# Side-chain swaps in a minibinder against an HTH hxlR-type domain-containing protein

The target was an HTH hxlR-type domain-containing protein.

Target sequence: MKLWSANVGQPVGMCPVRGVLDKISDKWSMLLVMTLATGPKRFNQLRRDVPDISQKMLTQTLRDLQRDGMVSRQVFDTKPPSVEYRLTPLGESIILPFGHLIAWANEHLPTIDQARTEFDKAA

Starting binder sequence: SEEELEAIEERLKREIMELIKEISRLLKMIKNIKDPKERLRIAREAMRKLGKLISALKRLFEVRRRRAQ

Predicted starting complex, target first:
Amino acid sequence: MKLWSANVGQPVGMCPVRGVLDKISDKWSMLLVMTLATGPKRFNQLRRDVPDISQKMLTQTLRDLQRDGMVSRQVFDTKPPSVEYRLTPLGESIILPFGHLIAWANEHLPTIDQARTEFDKAA
Amino acid sequence: SEEELEAIEERLKREIMELIKEISRLLKMIKNIKDPKERLRIAREAMRKLGKLISALKRLFEVRRRRAQ
């Protein structure tokens, strides 16, 4: 039997947790959130702190995080003008729940690996 | 003391930034790996380092809270 809804990117409005997990499972989003947890940063500081993200991907990920209310962008009247990104209270609040998920995954990876092996044998 | 808390915070920030760079590198590597066993190995290493990063962030938040008292 096919899990049709899981394979076609349909909305998961019946499960808000899945919707959040899908947005946060982007590999760069949570890394940038945790980078900003050390303090506000300018775009080029973020590029230095997360050097393996492309400029295009950094721009898109910051925009997505702003749209979700997790990051704010502030323009300062300096010479020249400067821009900082910072974590909002919402953005900071997801770090601990994410950490609990990571801790669970790290604890149970051997059990999951064993289950996959047994399933693959039966297939 | 306040000097000790400030030094701890700066050490934690350096540890955090190093972990972020390491995780960044691992995430880029996963993109280019075709062998499923090797990709899983690198993903497991990234997951372990994420756990260390979150632990360091928890300590940073605690130090900041104590300094705000």

All structures and binding outcomes described here were predicted by computation, not measured.

## Round 1: I20V

The swap I20V, in the binder's first helix, raised predicted affinity. Isoleucine had touched target L31 and T35. Valine, one carbon smaller, kept L31, while binder M17 took up the contact with T35. The smaller side chain may have let its neighbours settle more comfortably. This design became the template, the base for further swaps.

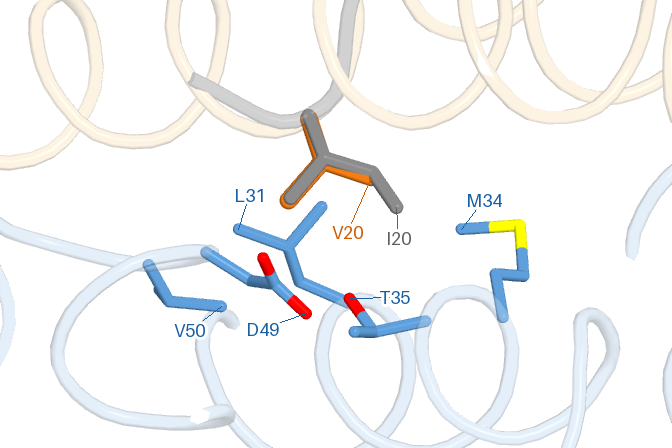
I20V beside target L31 and T35, with the old side chain gray, the new one orange and target residues blue. In every panel, a dashed line is a polar contact in that particular model; the discussion ignores those that don't recur across predictions.

## Round 2: R64Q

R64Q, near the end of the second helix, was predicted to weaken binding greatly. Arginine had rested against target T38 and hydrogen-bonded to the backbone of A37 and T38, at the end of a target helix. Glutamine made no lasting contact. It too can donate hydrogen bonds, but probably lacked the reach or charge that this site favored. The template kept R64.

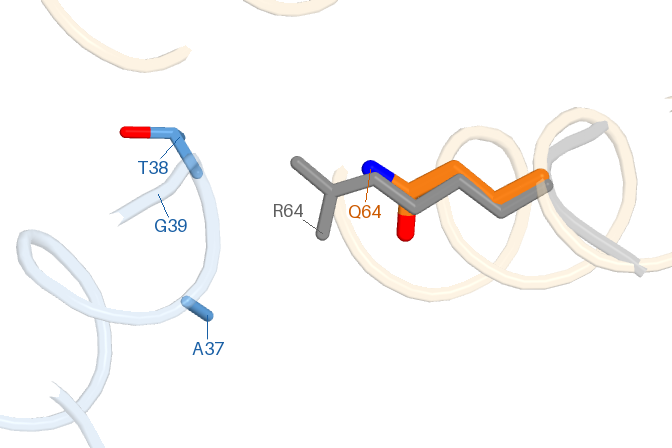
R64Q near target A37, T38 and G39.

## Round 3: R64E

With R64E, predicted affinity was far lower, and the swap was dropped. The binder could no longer be placed reliably on the target. Glutamate's carboxylate cannot donate hydrogen bonds to backbone carbonyls, so it was plausibly a poor substitute beside target A37 and T38.

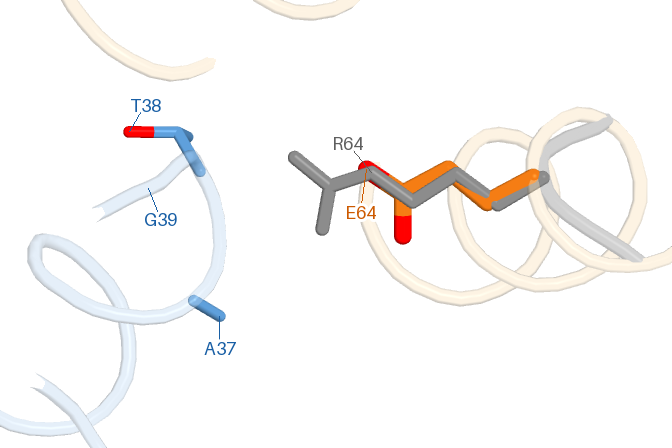
R64E, laid onto the earlier design's pose, near target A37, T38 and G39.

## Round 4: M17K, L60V and F61M

Together, M17K, L60V and F61M had a strongly negative predicted effect. In the first helix, lysine 17 kept methionine's contact with target D49 but lost T35 and T38. In the second, valine 60 fell short of target T38, and methionine 61 touched only target I95, where the phenyl ring had also covered A37 and E92. Thinner packing was a likely cause, though no single swap could be blamed. None was kept.

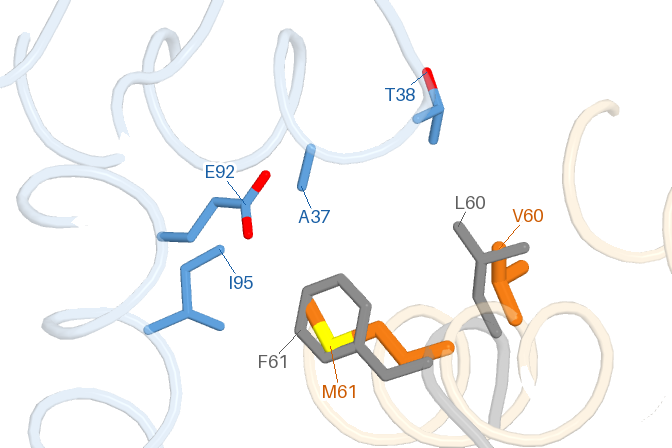
F61M and L60V with target A37, T38, E92 and I95.

## Round 5: L57D

By the model, L57D made the design far less likely to bind. This second-helix leucine had lain against target M34, and the variant had no dependable binding geometry. Burying a carboxylate against methionine would cost it water without supplying a polar partner, which may explain the result. L57 stayed.

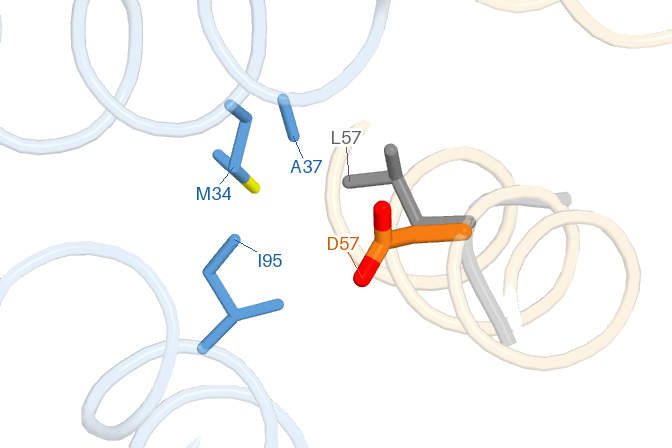
L57D, superimposed on the earlier design's pose, with target M34, A37 and I95.

## Round 6: L50I

L50I, in the second helix, was predicted to be harmful and was set aside. Isoleucine retained leucine's contact with target I102 and added F98, while binder R44 and I54 gained contacts with target L109 and M34, respectively. These gains did not explain the decline. One possibility is that branching next to the backbone suited the helix less well.

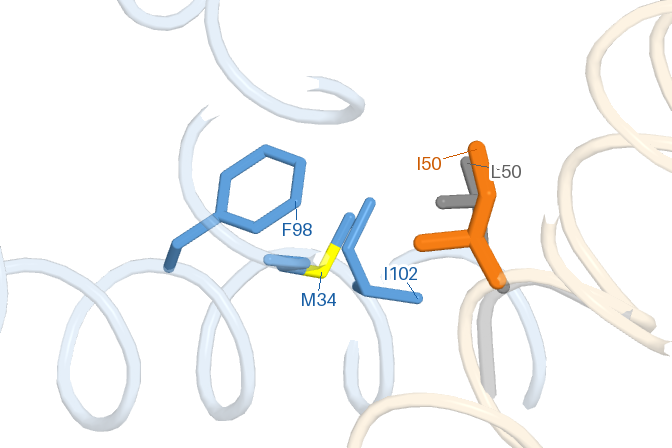
L50I among target M34, F98 and I102.

## Round 7: L57Y

Predicted affinity fell sharply with L57Y. Tyrosine reached beyond target M34 to A37, I95 and L96, but its neighbours paid for it. Binder L60 lost target T38, binder F61 lost target A37, and binder I54 exchanged target I102 for M34. The ring seems to have crowded a patch that leucine already fitted, and the template stayed as it was.

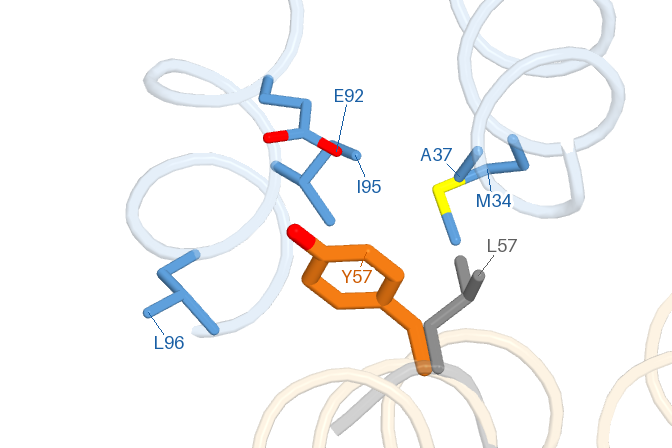
L57Y with target M34, A37, I95 and L96.

## Round 8: R64G

The predicted effect of R64G was strongly negative, so arginine remained. Glycine preserved neither the packing against target T38 nor the hydrogen bonds to the target backbone, and it may also have loosened the binder's helix. As with glutamine and glutamate, the simplest reading was that the site favored a long, positively charged donor.

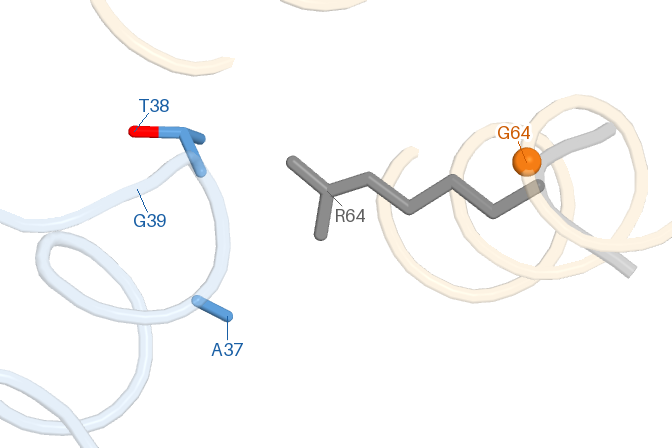
R64G near target A37, T38 and G39.

## Round 9: K13E

K13E, in the first helix, lowered predicted affinity and was not adopted. Lysine had leaned on target T38, whereas glutamate found no stable partner, and binder F61 lost touch with target E92. The shorter, acidic side chain was perhaps ill suited to the end of the target helix, where carbonyl oxygens tend to be exposed.

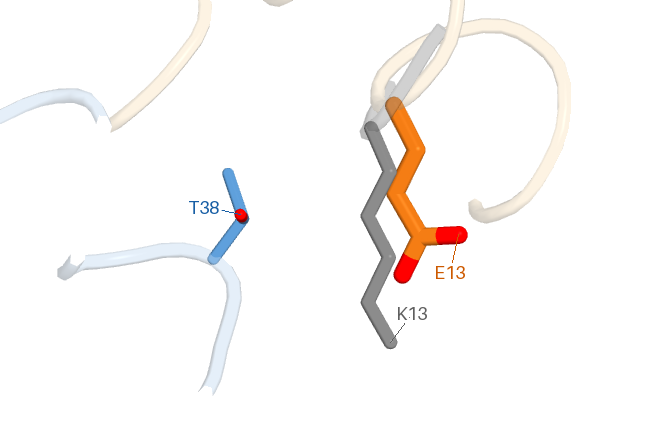
K13E beside target T38.

## Round 10: L57R, K58L and R64H

The combination of L57R, K58L and R64H was predicted to be very harmful. No trustworthy arrangement of the complex emerged. The swaps put a charge where leucine had met target M34, replaced the lysine lying on target L96, and removed the arginine that bonded to the target backbone. Earlier rounds cast suspicion on binder positions 57 and 64, but the contributions could not be separated. All three swaps were discarded.

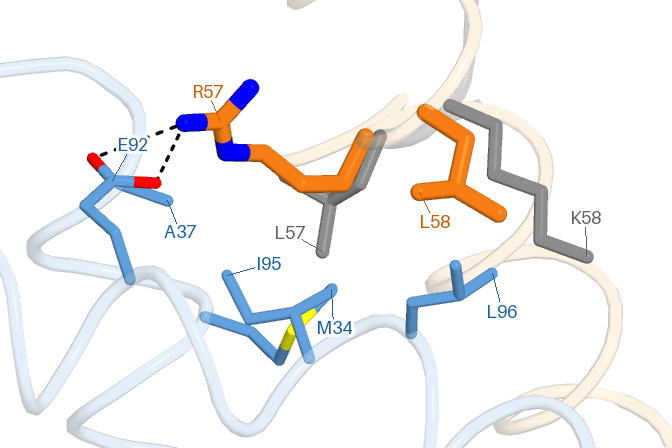
L57R and K58L with target M34, I95 and L96.

## Round 11: L50V, K58I and R64G

A design carrying L50V, K58I and R64G was much less likely to bind, by the model, and was not retained. Valine 50 touched target M34 and F98 as well as I102, isoleucine 58 only grazed target L96, and glycine 64 again made no steady contact. R64G alone had caused a large predicted loss, so this round said little about the other two swaps.

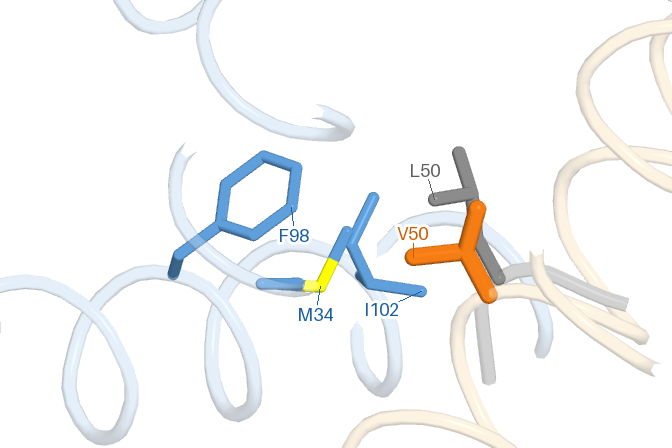
L50V among target M34, F98 and I102.

## Round 12: M17L, K21A and K31D

The first-helix swaps M17L, K21A and K31D were together predicted to strengthen binding. Lysine 31 had scarcely reached target K27, a like charge, whereas aspartate formed a salt bridge with it. Leucine 17 kept target T38 and D49 but lost T35, and alanine 21 kept target P51 but lost D49. Binder L60 and R64 stopped packing against target T38, although R64 held its hydrogen bonds. Turning repulsion into attraction was an appealing explanation, but no variant isolated it. All three swaps entered the template.

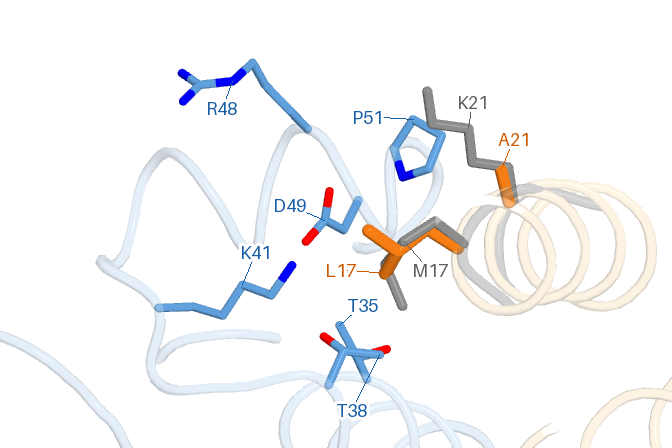
M17L and K21A with target T35, T38, D49 and P51.

## Round 13: I23W, D31Y and L50V

Predicted affinity was much lower after I23W, D31Y and L50V, leaving the template unchanged. Tryptophan 23 added target F98 to the existing L31 contact, tyrosine 31 gave up the salt bridge to target K27, and valine 50 still met target I102. Binder S24 lost its contact with target V50 and its hydrogen bond to the D52 backbone, and binder L27 left target W28. Added bulk may have pried the first helix away, though the swaps were not tested separately.

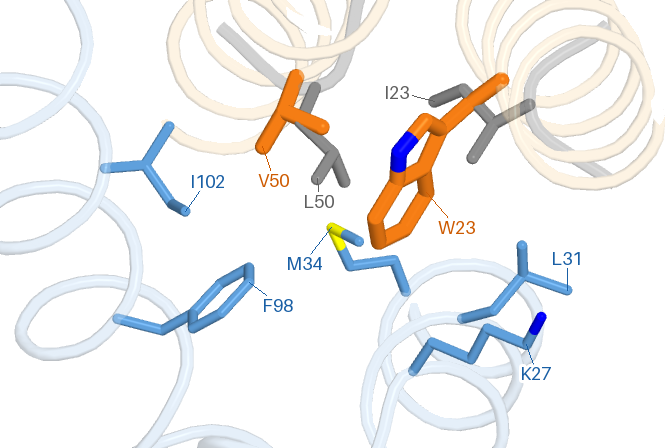
I23W and L50V with target L31, F98 and I102.

## Round 14: I16L, S24N and R44L

I16L, S24N and R44L had a large negative predicted effect and were dropped. In the template, I16 touched target T38, while R44 lay on target L109 and paired with D113. Binder S24 nestled against target V50 and hydrogen-bonded to both the backbone and side chain of D52. The variant's position on the target was uncertain, leaving the cause open, but asparagine may have been too large for serine's niche.

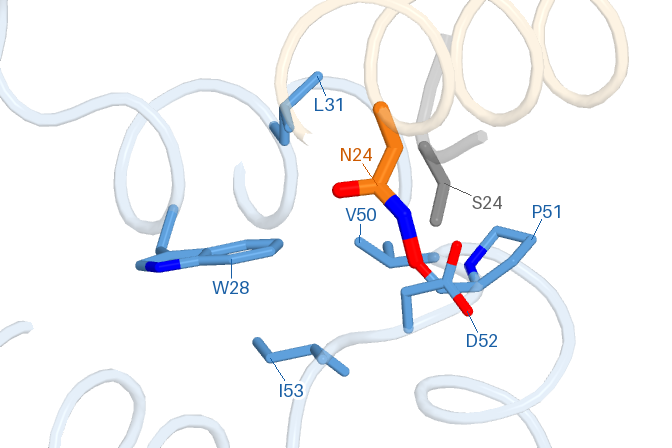
S24N beside target V50, P51, D52 and I53.

## Round 15: V20I, K58R and F61M

V20I, K58R and F61M were predicted to weaken binding substantially, and none was carried forward. Isoleucine 20 regained target T35, undoing the first round's swap, and arginine 58 lay on target L96 as lysine had. Methionine 61 again kept target I95 but lost A37 and E92, while binder I54 lost target F98. The repeated pattern suggested that the phenyl ring mattered, although F61M was never tried alone.

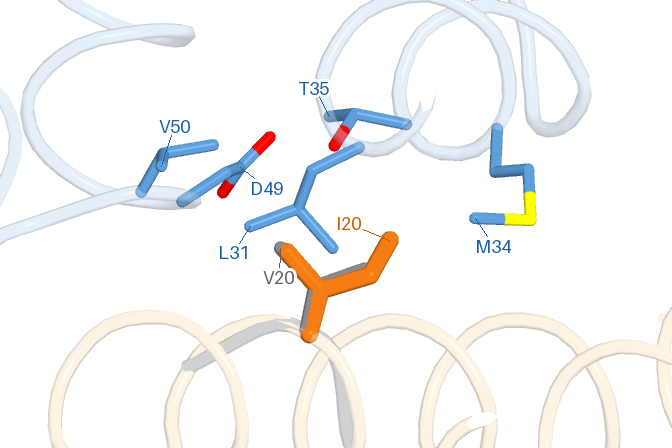
V20I beside target L31, M34 and T35.

## Round 16: L40Y

L40Y, early in the second helix, had a positive predicted effect. Leucine had only brushed target D113, whereas tyrosine packed against it, and binder R44 lost its salt bridge to that aspartate. A longer side chain with a polar tip may have suited this edge of the interface well enough to outweigh the loss. Y40 joined the template.

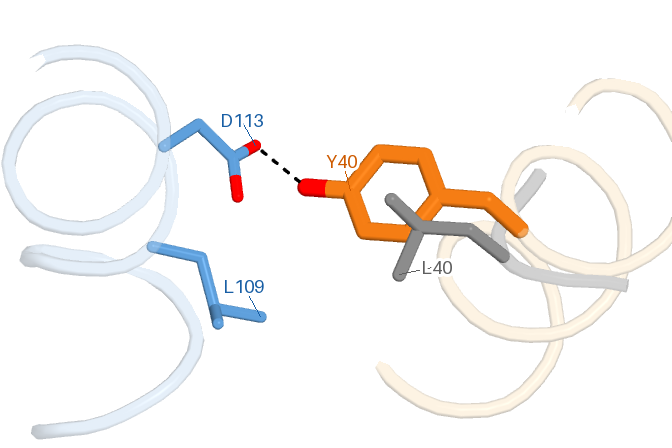
L40Y near target L109 and D113.

## Round 17: R44Q

R44Q was predicted to be harmless, with no clear gain. Glutamine rested on target L109 just as arginine had. With the salt bridge to target D113 already gone, the positive charge apparently added little. The template kept R44.

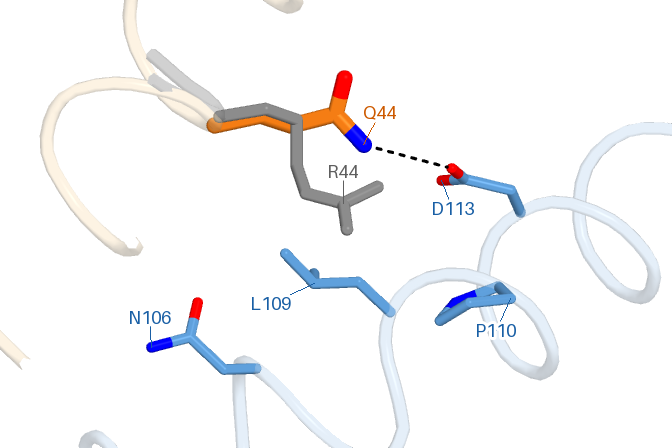
R44Q with target N106, L109, P110 and D113.

## The resulting design

The best design carried M17L, I20V, K21A, K31D and L40Y. Its predicted affinity was far higher than that of the starting binder, and its interface was modelled with confidence.

Final binder sequence: SEEELEAIEERLKREILELVAEISRLLKMIDNIKDPKERYRIAREAMRKLGKLISALKRLFEVRRRRAQ

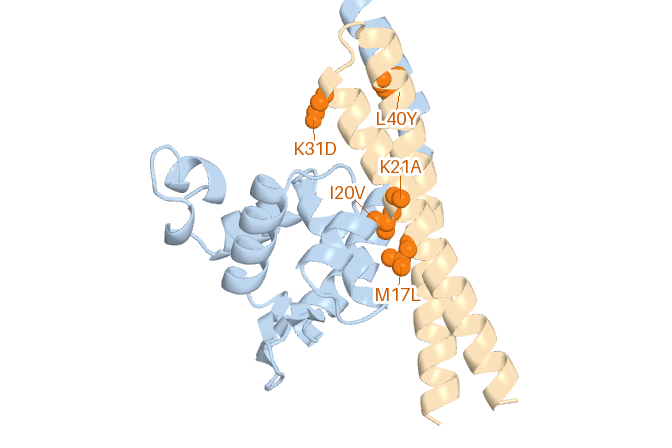
The whole final complex, with the target pale blue, the binder pale orange and side chains that differ from the start as orange spheres.

## What this target wants from a binder

The predictions favored a hydrophobic centre built from side chains of moderate size. Binder V20 and I23 met target L31, binder L53, I54 and L57 gathered around target M34, and binder M47 and L50 covered target I102. Valine was preferred to isoleucine at position 20, and leucine to isoleucine at 50, while position 57 tolerated neither aspartate nor tyrosine. Phenylalanine at 61, spanning target A37, E92 and I95, appeared worth keeping, on evidence from combined swaps only.

Around that centre, the predictions favored well-matched polar groups. The clearest was arginine at 64, bonded to the backbone of target A37 and T38, with lysine preferred to glutamate nearby at binder position 13. Less directly, they supported a small hydrogen-bonding residue at 24 for target D52 and an acid at 31 for target K27. Tyrosine at 40 suited target D113, and with it in place position 44 accepted either arginine or glutamine.

By the model, the changes to avoid were removing R64, placing acids near target T38, and putting charge or a bulky ring at binder position 57. Extra contacts alone were a poor guide, since a side chain could touch more of the target and still lower predicted affinity.